Substitutions in an antibody Fv against an Actinopolymorpha DUF600 family protein

The site on this DUF600 family protein from Actinopolymorpha is chemically mixed. A helix and neighbouring strands present aromatic and aliphatic side chains, with glutamines among them and acidic residues around the edges. An antibody Fv has to cover the nonpolar surface while finding partners for any polar groups it buries. All structures and outcomes here come from structure prediction, and real binding may differ.

Target sequence: MADQADLYQQIGQALVDELPEDGWESVKVTCYMVTVVTEFRGTLVRSGGEEDFTPPAATIYYPFKQLREETYEPGKGAWFTATFRMSATGSFSIDYDYDSKPDLRPEPLDETWFDDLETYPRDPELIPAWMPRPDR

Starting Fv: VH: QVQLVQSGAEVKKPGSSVKVSCKASGGSFRKYLYSWVRQAPGQGLEWMGGILPIRGITNYAQKFQGRVTITADESTSTAYMELSSLRSEDTAVYYCAREGLLAMSSDKIWGQGTMVTVSS VL: DIQMTQSPSTLSASVGDRVTITCRASRDVDNQLAWYQQKPGKAPKLLIYLAYYLKSGVPSRFSGSGSGTEFTLTISSLQPDDFATYYCQQFDEDGIYTFGGGTKVEIK

Predicted starting complex, target first:
């Protein structure tokens, strides 16, 4: 099994580089990915509540892409959404969603979904009903 | 290669203090967590505390709260642990360790250890 | 601070035996647990991190399992090099690490 912890460290270090020096408690980064179509959204928790945070997409793209490849499950496919959370003290978690429609804006073209299924095949019964398929 | 080199062995009297240094070579010093762990002869490992220099965050195990002070000097890439009000039970090997920003790093690096002996 | 209870404290075993060591946390730590091997006079060596993942270069006879509050290190077939003391260590959300008390694996 690949050493996924190194990828988590890369993501965490990239986030800390962009976060304020003080005053934050935790950060959440959500990655939506279908082939090369990728979107990141971030939320930062401070003492006054939650606020938007712009993740360093160029720096964290490759670690998330590699995580997607390494967490591919034959038959089940690759996840479409990953949620990474970390605290100021270094605690973290990551969750993957293989089945829900990713909240990508704008919607990817149908061929983007076809390409993803070609790269990361799924058993036909495990392809979500919402997902475009090349079989018309 | 990253190395952690600790200061030399110390013999101390009860009631005094000891300050152990841990110099890191290579890499970005401030972006790593530096922990201090001790081990009394024939006993288990005890985590004492750690420092994350980039955030200025220092945490201490409750057992050592009030007696331990952990600091870092970014200009020399050196972490320090000072333990005060020494007792004979504080006789131990003191290790520094470095790991990544996130907990449970696969690339944990240990110093060579520093023997501190507390005797009358 | 989380309390870690590691058992047994000492275990006598023969080469080829299956060895199981358990750590229990006083509250849920998800997968934030590591296992270390230590031999006399040396710093601890990381075996397993995040409860399950084997550190590069560690033999596959070592495995970790569990989540939440109960965790197990297993050595499927004990080798002469495996006689050592083993420690679990967890990390909590407040940034505090805690070691288990250790398990010394001795030759029977």
């Amino acid at each position: 099994m690949a050493d996924q912890a190194d990828l988590y460290q890369q993501i965490g270090q990239a986030l800390v580089d962009e976060l304020p020096e003080d005053g934050w408690e935790s950060v959440k980064v959500t990655c939506y990915m279908v082939t090369v179509v990728t979107e990141f959204r971030g939320t930062l928790v401070r003492s006054g509540g939650e606020e938007d945070f712009t993740p360093p997409a160029a720096t964290i793209y490759y670690p998330f892409k590699q995580l997607r490849e390494e967490t591919y499950e034959p038959g089940k496919g690759a996840w479409f959404t990953a949620t990474f959370r970390m605290s100021a003290t270094g605690s973290f978690s990551i969750d993957y969603d293989y089945d829900s429609k990713p909240d990508l804006r704008p919607e990817p073209l149908d061929e983007t979904w076809f390409d993803d299924l070609e790269t990361y095949p799924r058993d036909p019964e495990l392809i979500p009903a919402w997902m475009p398929r090349p079989d018309r | 290669q990253v190395q952690l080199v600790q200061s030399g062995a110390e013999v101390k009297k009860p009631g005094s203090s000891v300050k152990v240094s841990c110099k890191a070579s290579g890499g970005s010093f401030r972006k790593y967590l530096y922990s201090w762990v001790r081990q009394a002869p024939g006993q288990g490992l005890e985590w004492m505390g750690g420092i994350l220099p980039i955030r200025g965050i220092t945490n201490y195990a409750q057992k050592f709260q009030g007696r331990v002070t952990i600091t870092a000097d970014e200009s020399t890439s050196t972490a320090y642990m000072e333990l005060s009000s020494l007792r004979s039970e504080d006789t131990a090997v003191y290790y520094c360790a470095r790991e990544g920003l996130l907990a449970m790093s696969s690339d944990k690096i240990w110093g060579q250890g520093t023997m501190v002996t507390v005797s009358s | 601070d989380i309390q870690m209870t590691q058992s047994p404290s000492t275990l006598s075993a023969s080469v080829g035996d299956r060895v199981t060591i358990t750590c229990r946390a006083s509250r849920d730590v998800d997968n934030q647990l590591a296992w270390y091997q230590q031999k006399p006079g040396k710093a601890p060596k990381l075996l397993i991190y995040l409860a399950y993942y084997l550190k590069s270069g560690v033999p596959s006879r070592f495995s970790g399992s569990g989540s939440g509050t109960e965790f197990t290190l297993t050595i499927s077939s004990l080798q002469p090099d495996d006689f050592a003391t083993y420690y679990c260590q967890q990390f909590d959300e407040d940034g505090i690490y805690t070691f288990g008390g250790g398990t010394k694996v001795e030759i029977k």

Numbering is sequential along each chain. Antibody residues are marked heavy-chain or light-chain, and their contact partners all belong to the target. Each design is built on and compared with the reference, the best design so far, which at first is the starting Fv.

Design 1. The substitution is heavy-chain L101->F, in CDR-H3. The leucine lies against G12, Q13, V16 and M86, and its backbone hydrogen-bonds to Q9. The change is predicted to strengthen binding greatly, and this design becomes the reference. The phenylalanine keeps V16 and M86, reaches W24 and G90, and adds a backbone hydrogen bond to Q13. Heavy-chain K31 also gains contacts along the helix, while light-chain Q32 and L50 lose theirs with F92. The larger, flat ring probably fills the nonpolar space between helix and strand more completely.

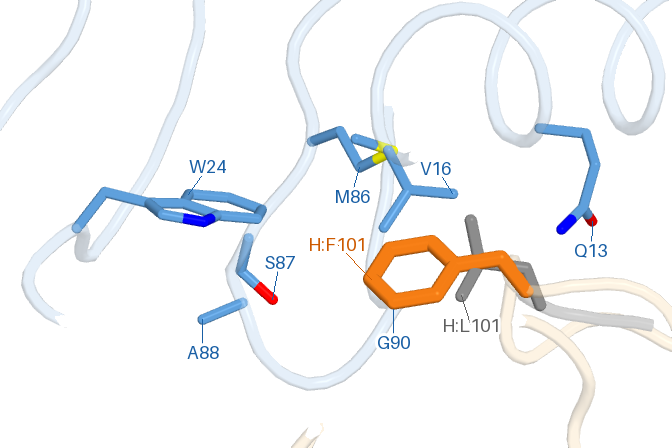
Heavy-chain L101->F, with the old side chain gray, the new one orange, and target residues including V16, W24, M86 and G90 blue. These views use one predicted model apiece and draw its polar contacts as dashes; the text counts only contacts that most of the models share.

Design 2. Heavy-chain L102->K replaces a CDR-H3 leucine surrounded by Y8, Q9, G12, F84, M86 and F92. Predicted binding weakens sharply, and the reference stands. The variant cannot be placed reliably on the target, so its contacts are unknown. Burying a charge among these mostly nonpolar neighbours is likely to be costly, and the shape of leucine is lost too.

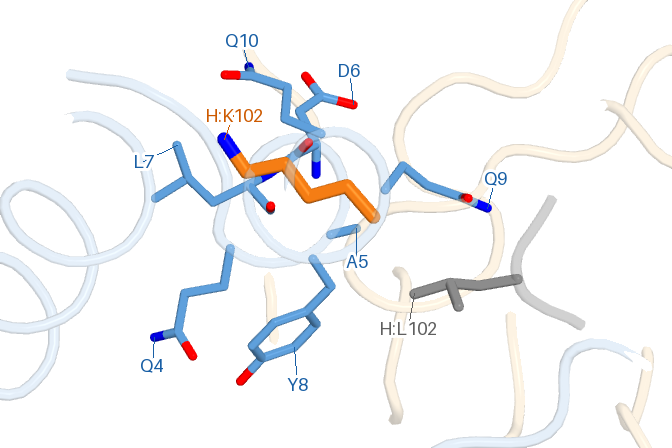
Heavy-chain L102->K overlaid on the reference pose, near target A5, Y8 and Q9.

Design 3. This design combines heavy-chain P53->L + light-chain N31->D + light-chain L50->R + light-chain F91->L. Of the old residues, light-chain L50 grazes Y8 and the others have no consistent target contact. Together the substitutions are predicted to strengthen binding, and all are carried into the new reference. Light-chain R50 lies along F92 and S93 and hydrogen-bonds to the F92 backbone. Light-chain L91 brushes T89 and S91, while heavy-chain L53 and light-chain D31 make no lasting contact. Elsewhere, heavy-chain R55 gains a hydrogen bond to the A88 backbone and heavy-chain S105 engages Q9 and F92, though heavy-chain K31 and M104 lose some contacts. A long hydrogen-bond donor plausibly suits the exposed strand backbone, but no single substitution can be credited.

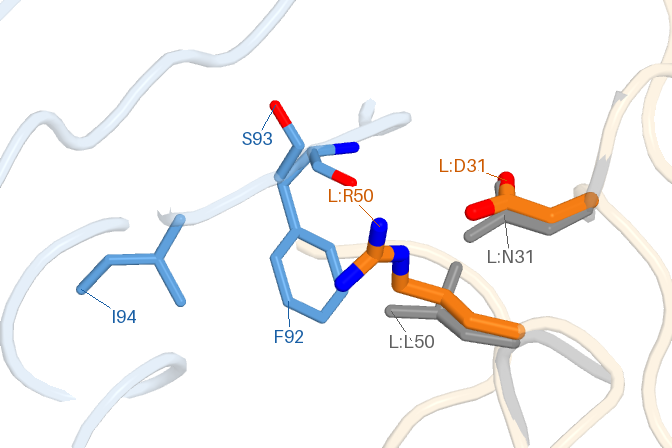
Light-chain L50->R + light-chain N31->D beside target F92, S93 and I94, with the earlier binder overlaid on the new pose.

Design 4. Light-chain Q32->F changes a CDR-L1 glutamine that rests against S91. The model predicts much weaker binding, so the glutamine stays. The phenylalanine still touches S91, but light-chain R50 no longer lies against F92, light-chain K55 leaves A5, and heavy-chain R55 loses its bond to A88. A rigid, nonpolar ring beside this small polar residue may shift how the whole Fv sits.

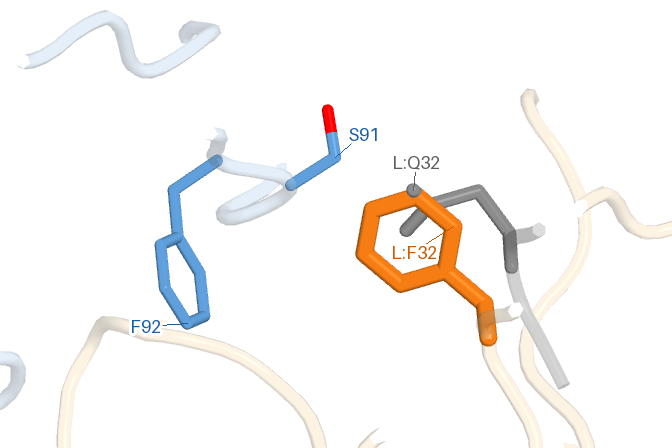
Light-chain Q32->F next to target S91 and F92.

Design 5. Heavy-chain F101->N exchanges the ring that contacts V16, W24, M86, A88 and G90 for a small amide. This is predicted to weaken binding severely and is not kept. No dependable pose emerges. Asparagine is presumably too short and too polar to cover the patch.

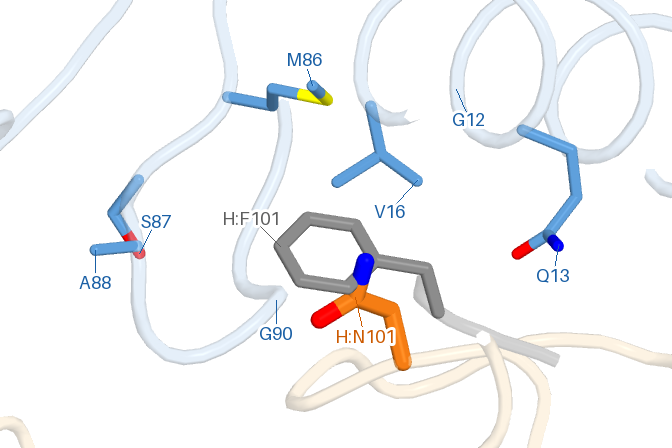
Heavy-chain F101->N overlaid on the reference pose, among target Q13, V16, M86 and A88.

Design 6. The substitutions are heavy-chain Y32->L + heavy-chain I54->V + heavy-chain R55->K + light-chain R50->N. In the reference, heavy-chain Y32 skims Q13 and heavy-chain I54 meets V16. Heavy-chain R55 lies on V16, W24 and A88 and hydrogen-bonds to the backbones of E21 and A88, while light-chain R50 engages F92 and S93. A large loss of binding is predicted, and none of the substitutions is retained. Heavy-chain L32 has no regular partner, heavy-chain V54 only grazes V16 and D17, and heavy-chain K55 merely touches E21. Light-chain N50 preserves the F92 contacts but misses S93. CDR-H3 also loses hydrogen bonds to Q9, Q13 and G90. Smaller side chains seem to loosen the interface, though their individual effects cannot be separated.

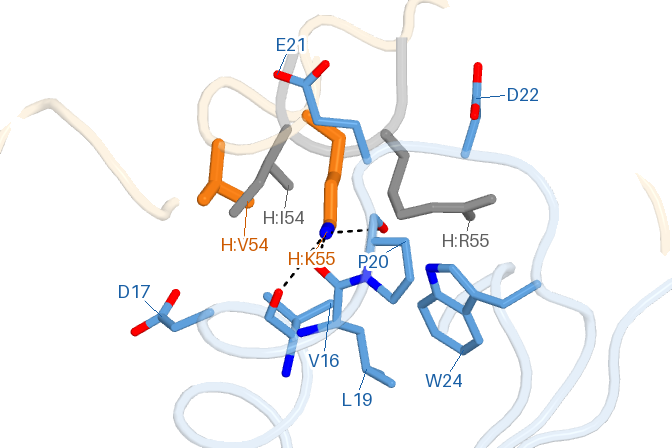
Heavy-chain R55->K + heavy-chain I54->V near target V16, D17, E21 and W24.

Design 7. Heavy-chain R55->D reverses the charge of the CDR-H2 arginine that spans V16, E21, W24 and A88. Binding is predicted to weaken greatly, leaving the reference unchanged. The model finds no convincing placement. Aspartate lacks arginine's reach, cannot donate hydrogen bonds from its side chain, and may be repelled by the target's E21 and D22.

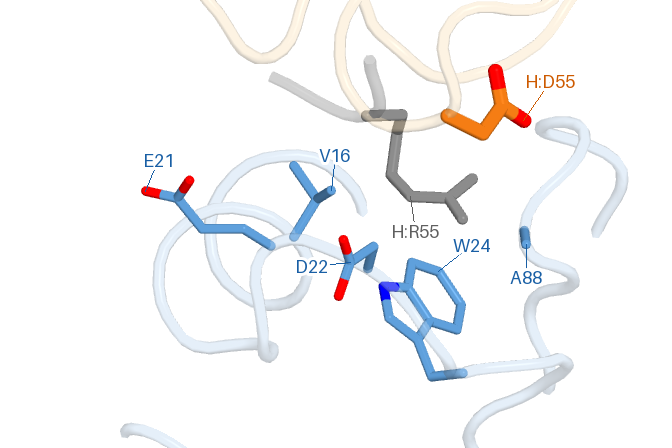
Heavy-chain R55->D with target V16, E21, D22, W24 and A88.

Design 8. Heavy-chain L102->M puts an unbranched, nonpolar side chain in place of the leucine enclosed by Y8, Q9, G12, F84, M86 and F92. The predicted result is far weaker binding, and leucine is retained. As with lysine, the pose is too uncertain to yield contacts. Hydrophobicity alone therefore seems insufficient, and the pocket probably favors a compact, branched shape.

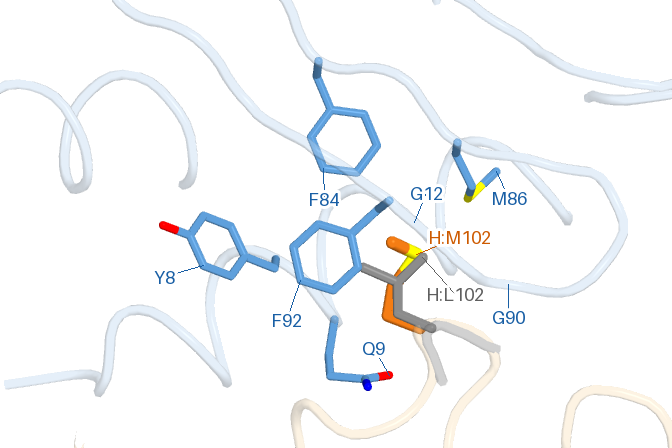
Heavy-chain L102->M among target Y8, F84, M86 and F92.

Design 9. Heavy-chain R55->N places a neutral amide where arginine covers V16, W24 and A88 and bonds to the E21 and A88 backbones. It is predicted to weaken binding substantially and is dropped. Asparagine makes only glancing contact with E21, D22, W24 and A88. Since it carries no negative charge, repulsion cannot explain all the losses at this position. Arginine's length and broad, hydrogen-bonding guanidinium group probably matter.

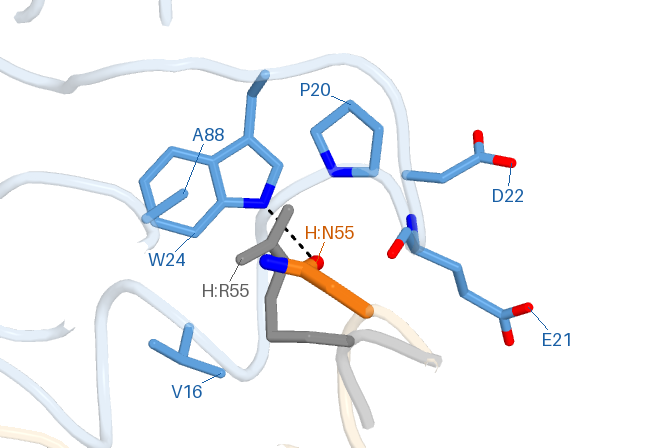
Heavy-chain R55->N beside target E21, D22, W24 and A88.

Design 10. Light-chain K55->Q alters a CDR-L2 lysine that forms salt bridges with D3 and D6 and touches A5. Predicted binding weakens, so the reference keeps lysine. Glutamine only brushes D3 and A5. The likely cost is the loss of charge pairing with the acidic start of the helix.

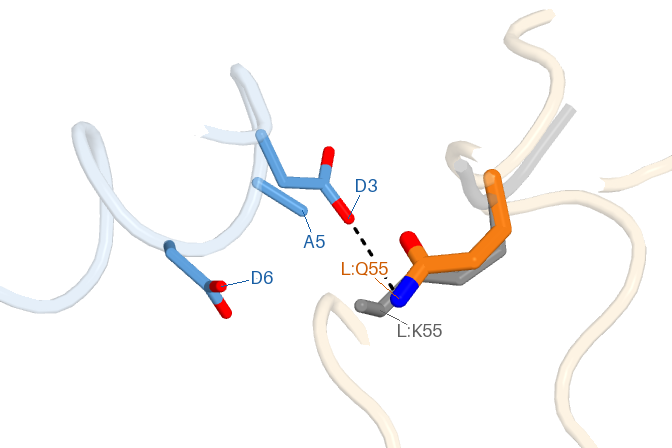
Light-chain K55->Q facing target D3, A5 and D6.

Design 11. Heavy-chain G100->P changes a CDR-H3 glycine that lightly contacts Q9 and Q13. The substitution is predicted to weaken binding markedly and is set aside. Proline presses against Q9, but the hydrogen bonds from heavy-chain K31 to Q13 and heavy-chain S106 to Q9 disappear. Its ring restricts the backbone and may distort the loop where it meets the helix.

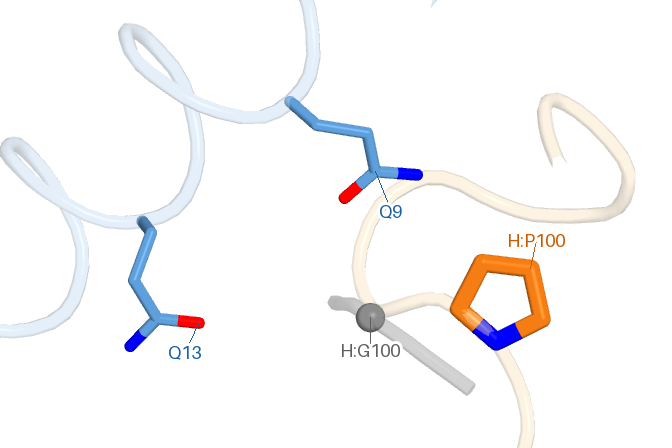
Heavy-chain G100->P next to target Q9 and Q13.

Design 12. Heavy-chain A103->V enlarges a CDR-H3 residue whose backbone hydrogen-bonds to that of G90. Weaker binding is predicted, and alanine remains. Valine keeps the bond and adds contact with G90, but heavy-chain S105 loses its hydrogen bond to Q9. The extra bulk may nudge the rest of the loop out of position.

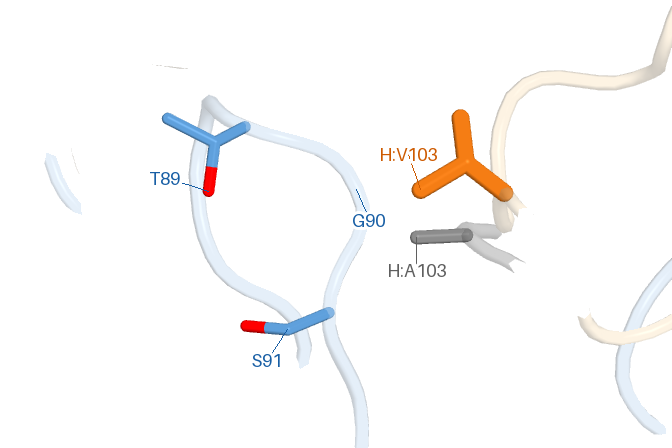
Heavy-chain A103->V alongside target T89, G90 and S91.

Design 13. Light-chain Y49->G removes a framework side chain that lies against A5, Y8 and F92. The model predicts a steep weakening of binding, and the reference holds. Glycine has no consistent contact with the target, and light-chain K55 loses touch with A5. The tyrosine probably covers nonpolar surface that joins helix to strand, although it lies outside the CDRs.

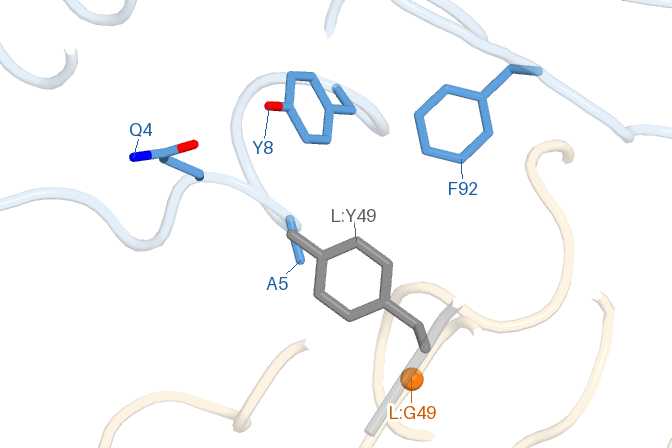
Light-chain Y49->G opposite target A5, Y8 and F92.

Design 14. Heavy-chain F101->M swaps the ring lying on V16, W24, M86, A88 and G90 for a flexible, nonpolar chain. Binding is predicted to be much weaker, so phenylalanine stays. Methionine contacts Q13 and V16, with a backbone hydrogen bond to Q9, but misses W24, M86, A88 and G90. Heavy-chain K31 and S106 also lose hydrogen bonds to the helix. Taken with leucine and asparagine, this suggests that the patch needs the breadth of a ring.

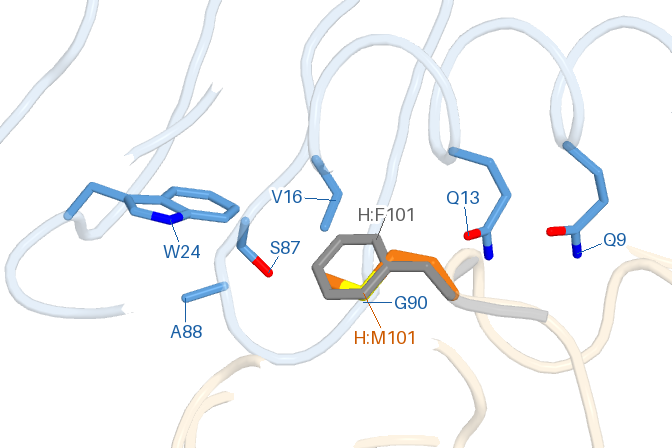
Heavy-chain F101->M among target Q13, V16, W24 and A88.

Design 15. Light-chain S56->G trims a CDR-L2 serine that touches D3 and hydrogen-bonds to it through its backbone. This is predicted to strengthen binding, and the design becomes the reference. Glycine keeps the hydrogen bond and gives up the other contact. The contacts do not explain the gain, though a freer backbone might fit more easily around D3.

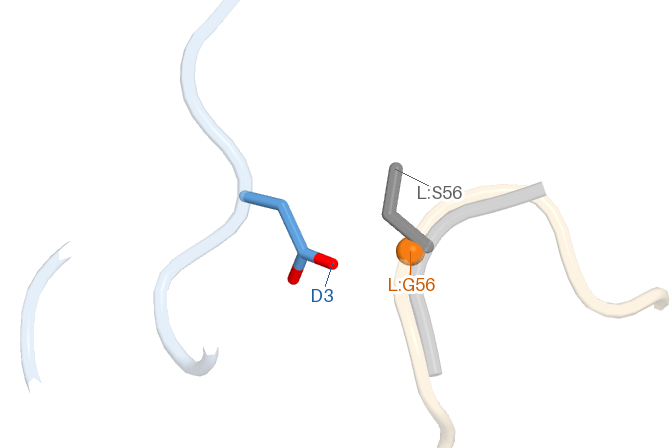
Light-chain S56->G beside target D3.

Design 16. Heavy-chain G100->P is now made in the reference carrying light-chain G56, where the CDR-H3 glycine still skims Q9 and Q13. Predicted binding again weakens greatly, and the substitution is discarded. Proline meets Q9, while heavy-chain F101 loses its backbone hydrogen bonds to Q9 and Q13 and heavy-chain S106 loses its bond to Q9. A similar result in both backgrounds supports the idea that proline disturbs the loop's shape.

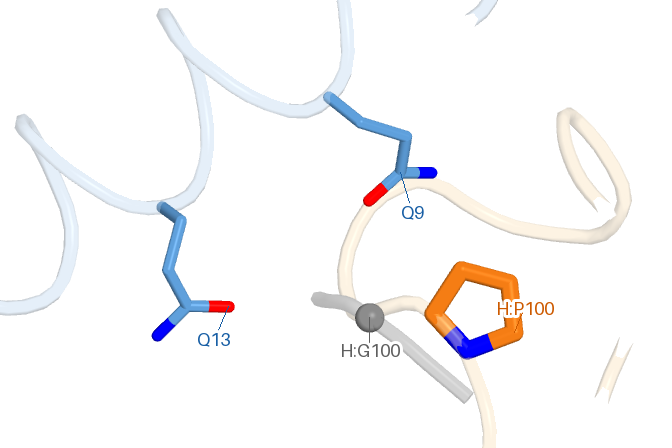
Heavy-chain G100->P with target Q9 and Q13.

Design 17. This design combines heavy-chain G100->P + heavy-chain L102->N + light-chain Q32->Y + light-chain K55->Q. In the reference, heavy-chain G100 grazes Q9 and Q13, heavy-chain L102 fills the pocket by Y8, F84, M86 and F92, light-chain Q32 touches S91, and light-chain K55 pairs with D3 and D6. The set is predicted to weaken binding heavily, and the reference is unchanged. No trustworthy pose is obtained. The proline and glutamine substitutions were each unfavorable alone, and the other two resemble earlier unfavorable changes, so several effects probably contribute.

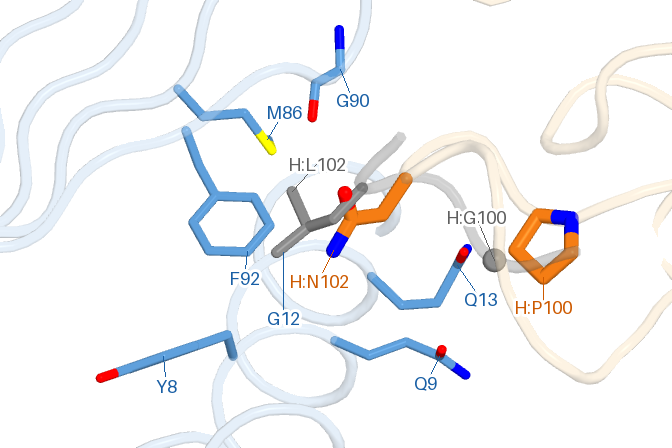
Heavy-chain L102->N + heavy-chain G100->P near target Y8, Q9, Q13, M86 and F92.

Design 15 is the best overall, with a confidently modelled interface and much stronger predicted binding than the starting Fv. It carries heavy-chain P53->L + L101->F and light-chain N31->D + L50->R + S56->G + F91->L.

Final Fv: VH: QVQLVQSGAEVKKPGSSVKVSCKASGGSFRKYLYSWVRQAPGQGLEWMGGILLIRGITNYAQKFQGRVTITADESTSTAYMELSSLRSEDTAVYYCAREGFLAMSSDKIWGQGTMVTVSS VL: DIQMTQSPSTLSASVGDRVTITCRASRDVDDQLAWYQQKPGKAPKLLIYRAYYLKGGVPSRFSGSGSGTEFTLTISSLQPDDFATYYCQQLDEDGIYTFGGGTKVEIK

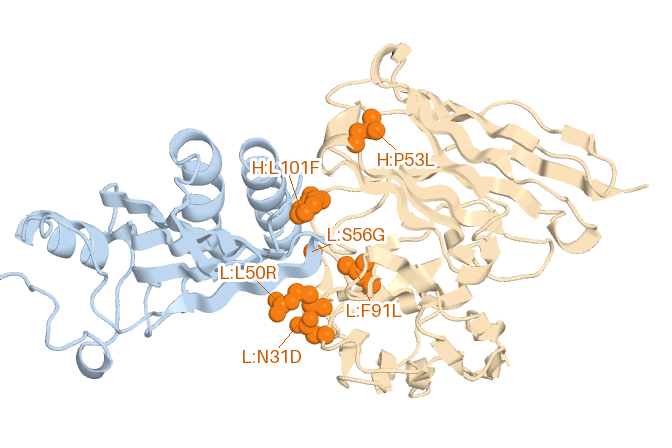
The whole final complex, with the target pale blue, the binder pale orange, and side chains that differ from the start shown as orange spheres.

The predictions favor a CDR-H3 that fits closely between the target's helix and strands. Heavy-chain position 101 suits an aromatic ring against V16, W24 and M86, and heavy-chain position 102 suits a branched leucine among Y8, F84, M86 and F92. Small residues, heavy-chain G100 and A103, flank this pair and appear to preserve the loop's hydrogen bonds to Q9, Q13 and G90. Light-chain Y49 extends the aromatic cover over A5, Y8 and F92.

Around that core, the predictions favor long, positive side chains: heavy-chain R55 across W24 to the E21 backbone, and light-chain K55 beside D3 and D6. Heavy-chain K31 pairs with D17 and light-chain R50 bonds to the F92 backbone, but neither was tested alone. Glycine is preferred to serine at light-chain position 56.

The changes to avoid, by these predictions, are polar or flexible replacements at heavy-chain 101 and 102, proline at heavy-chain 100, added bulk at heavy-chain 103, and an aromatic ring at light-chain 32. Shortening heavy-chain R55, neutralizing light-chain K55 or stripping the ring from light-chain Y49 is also expected to weaken binding.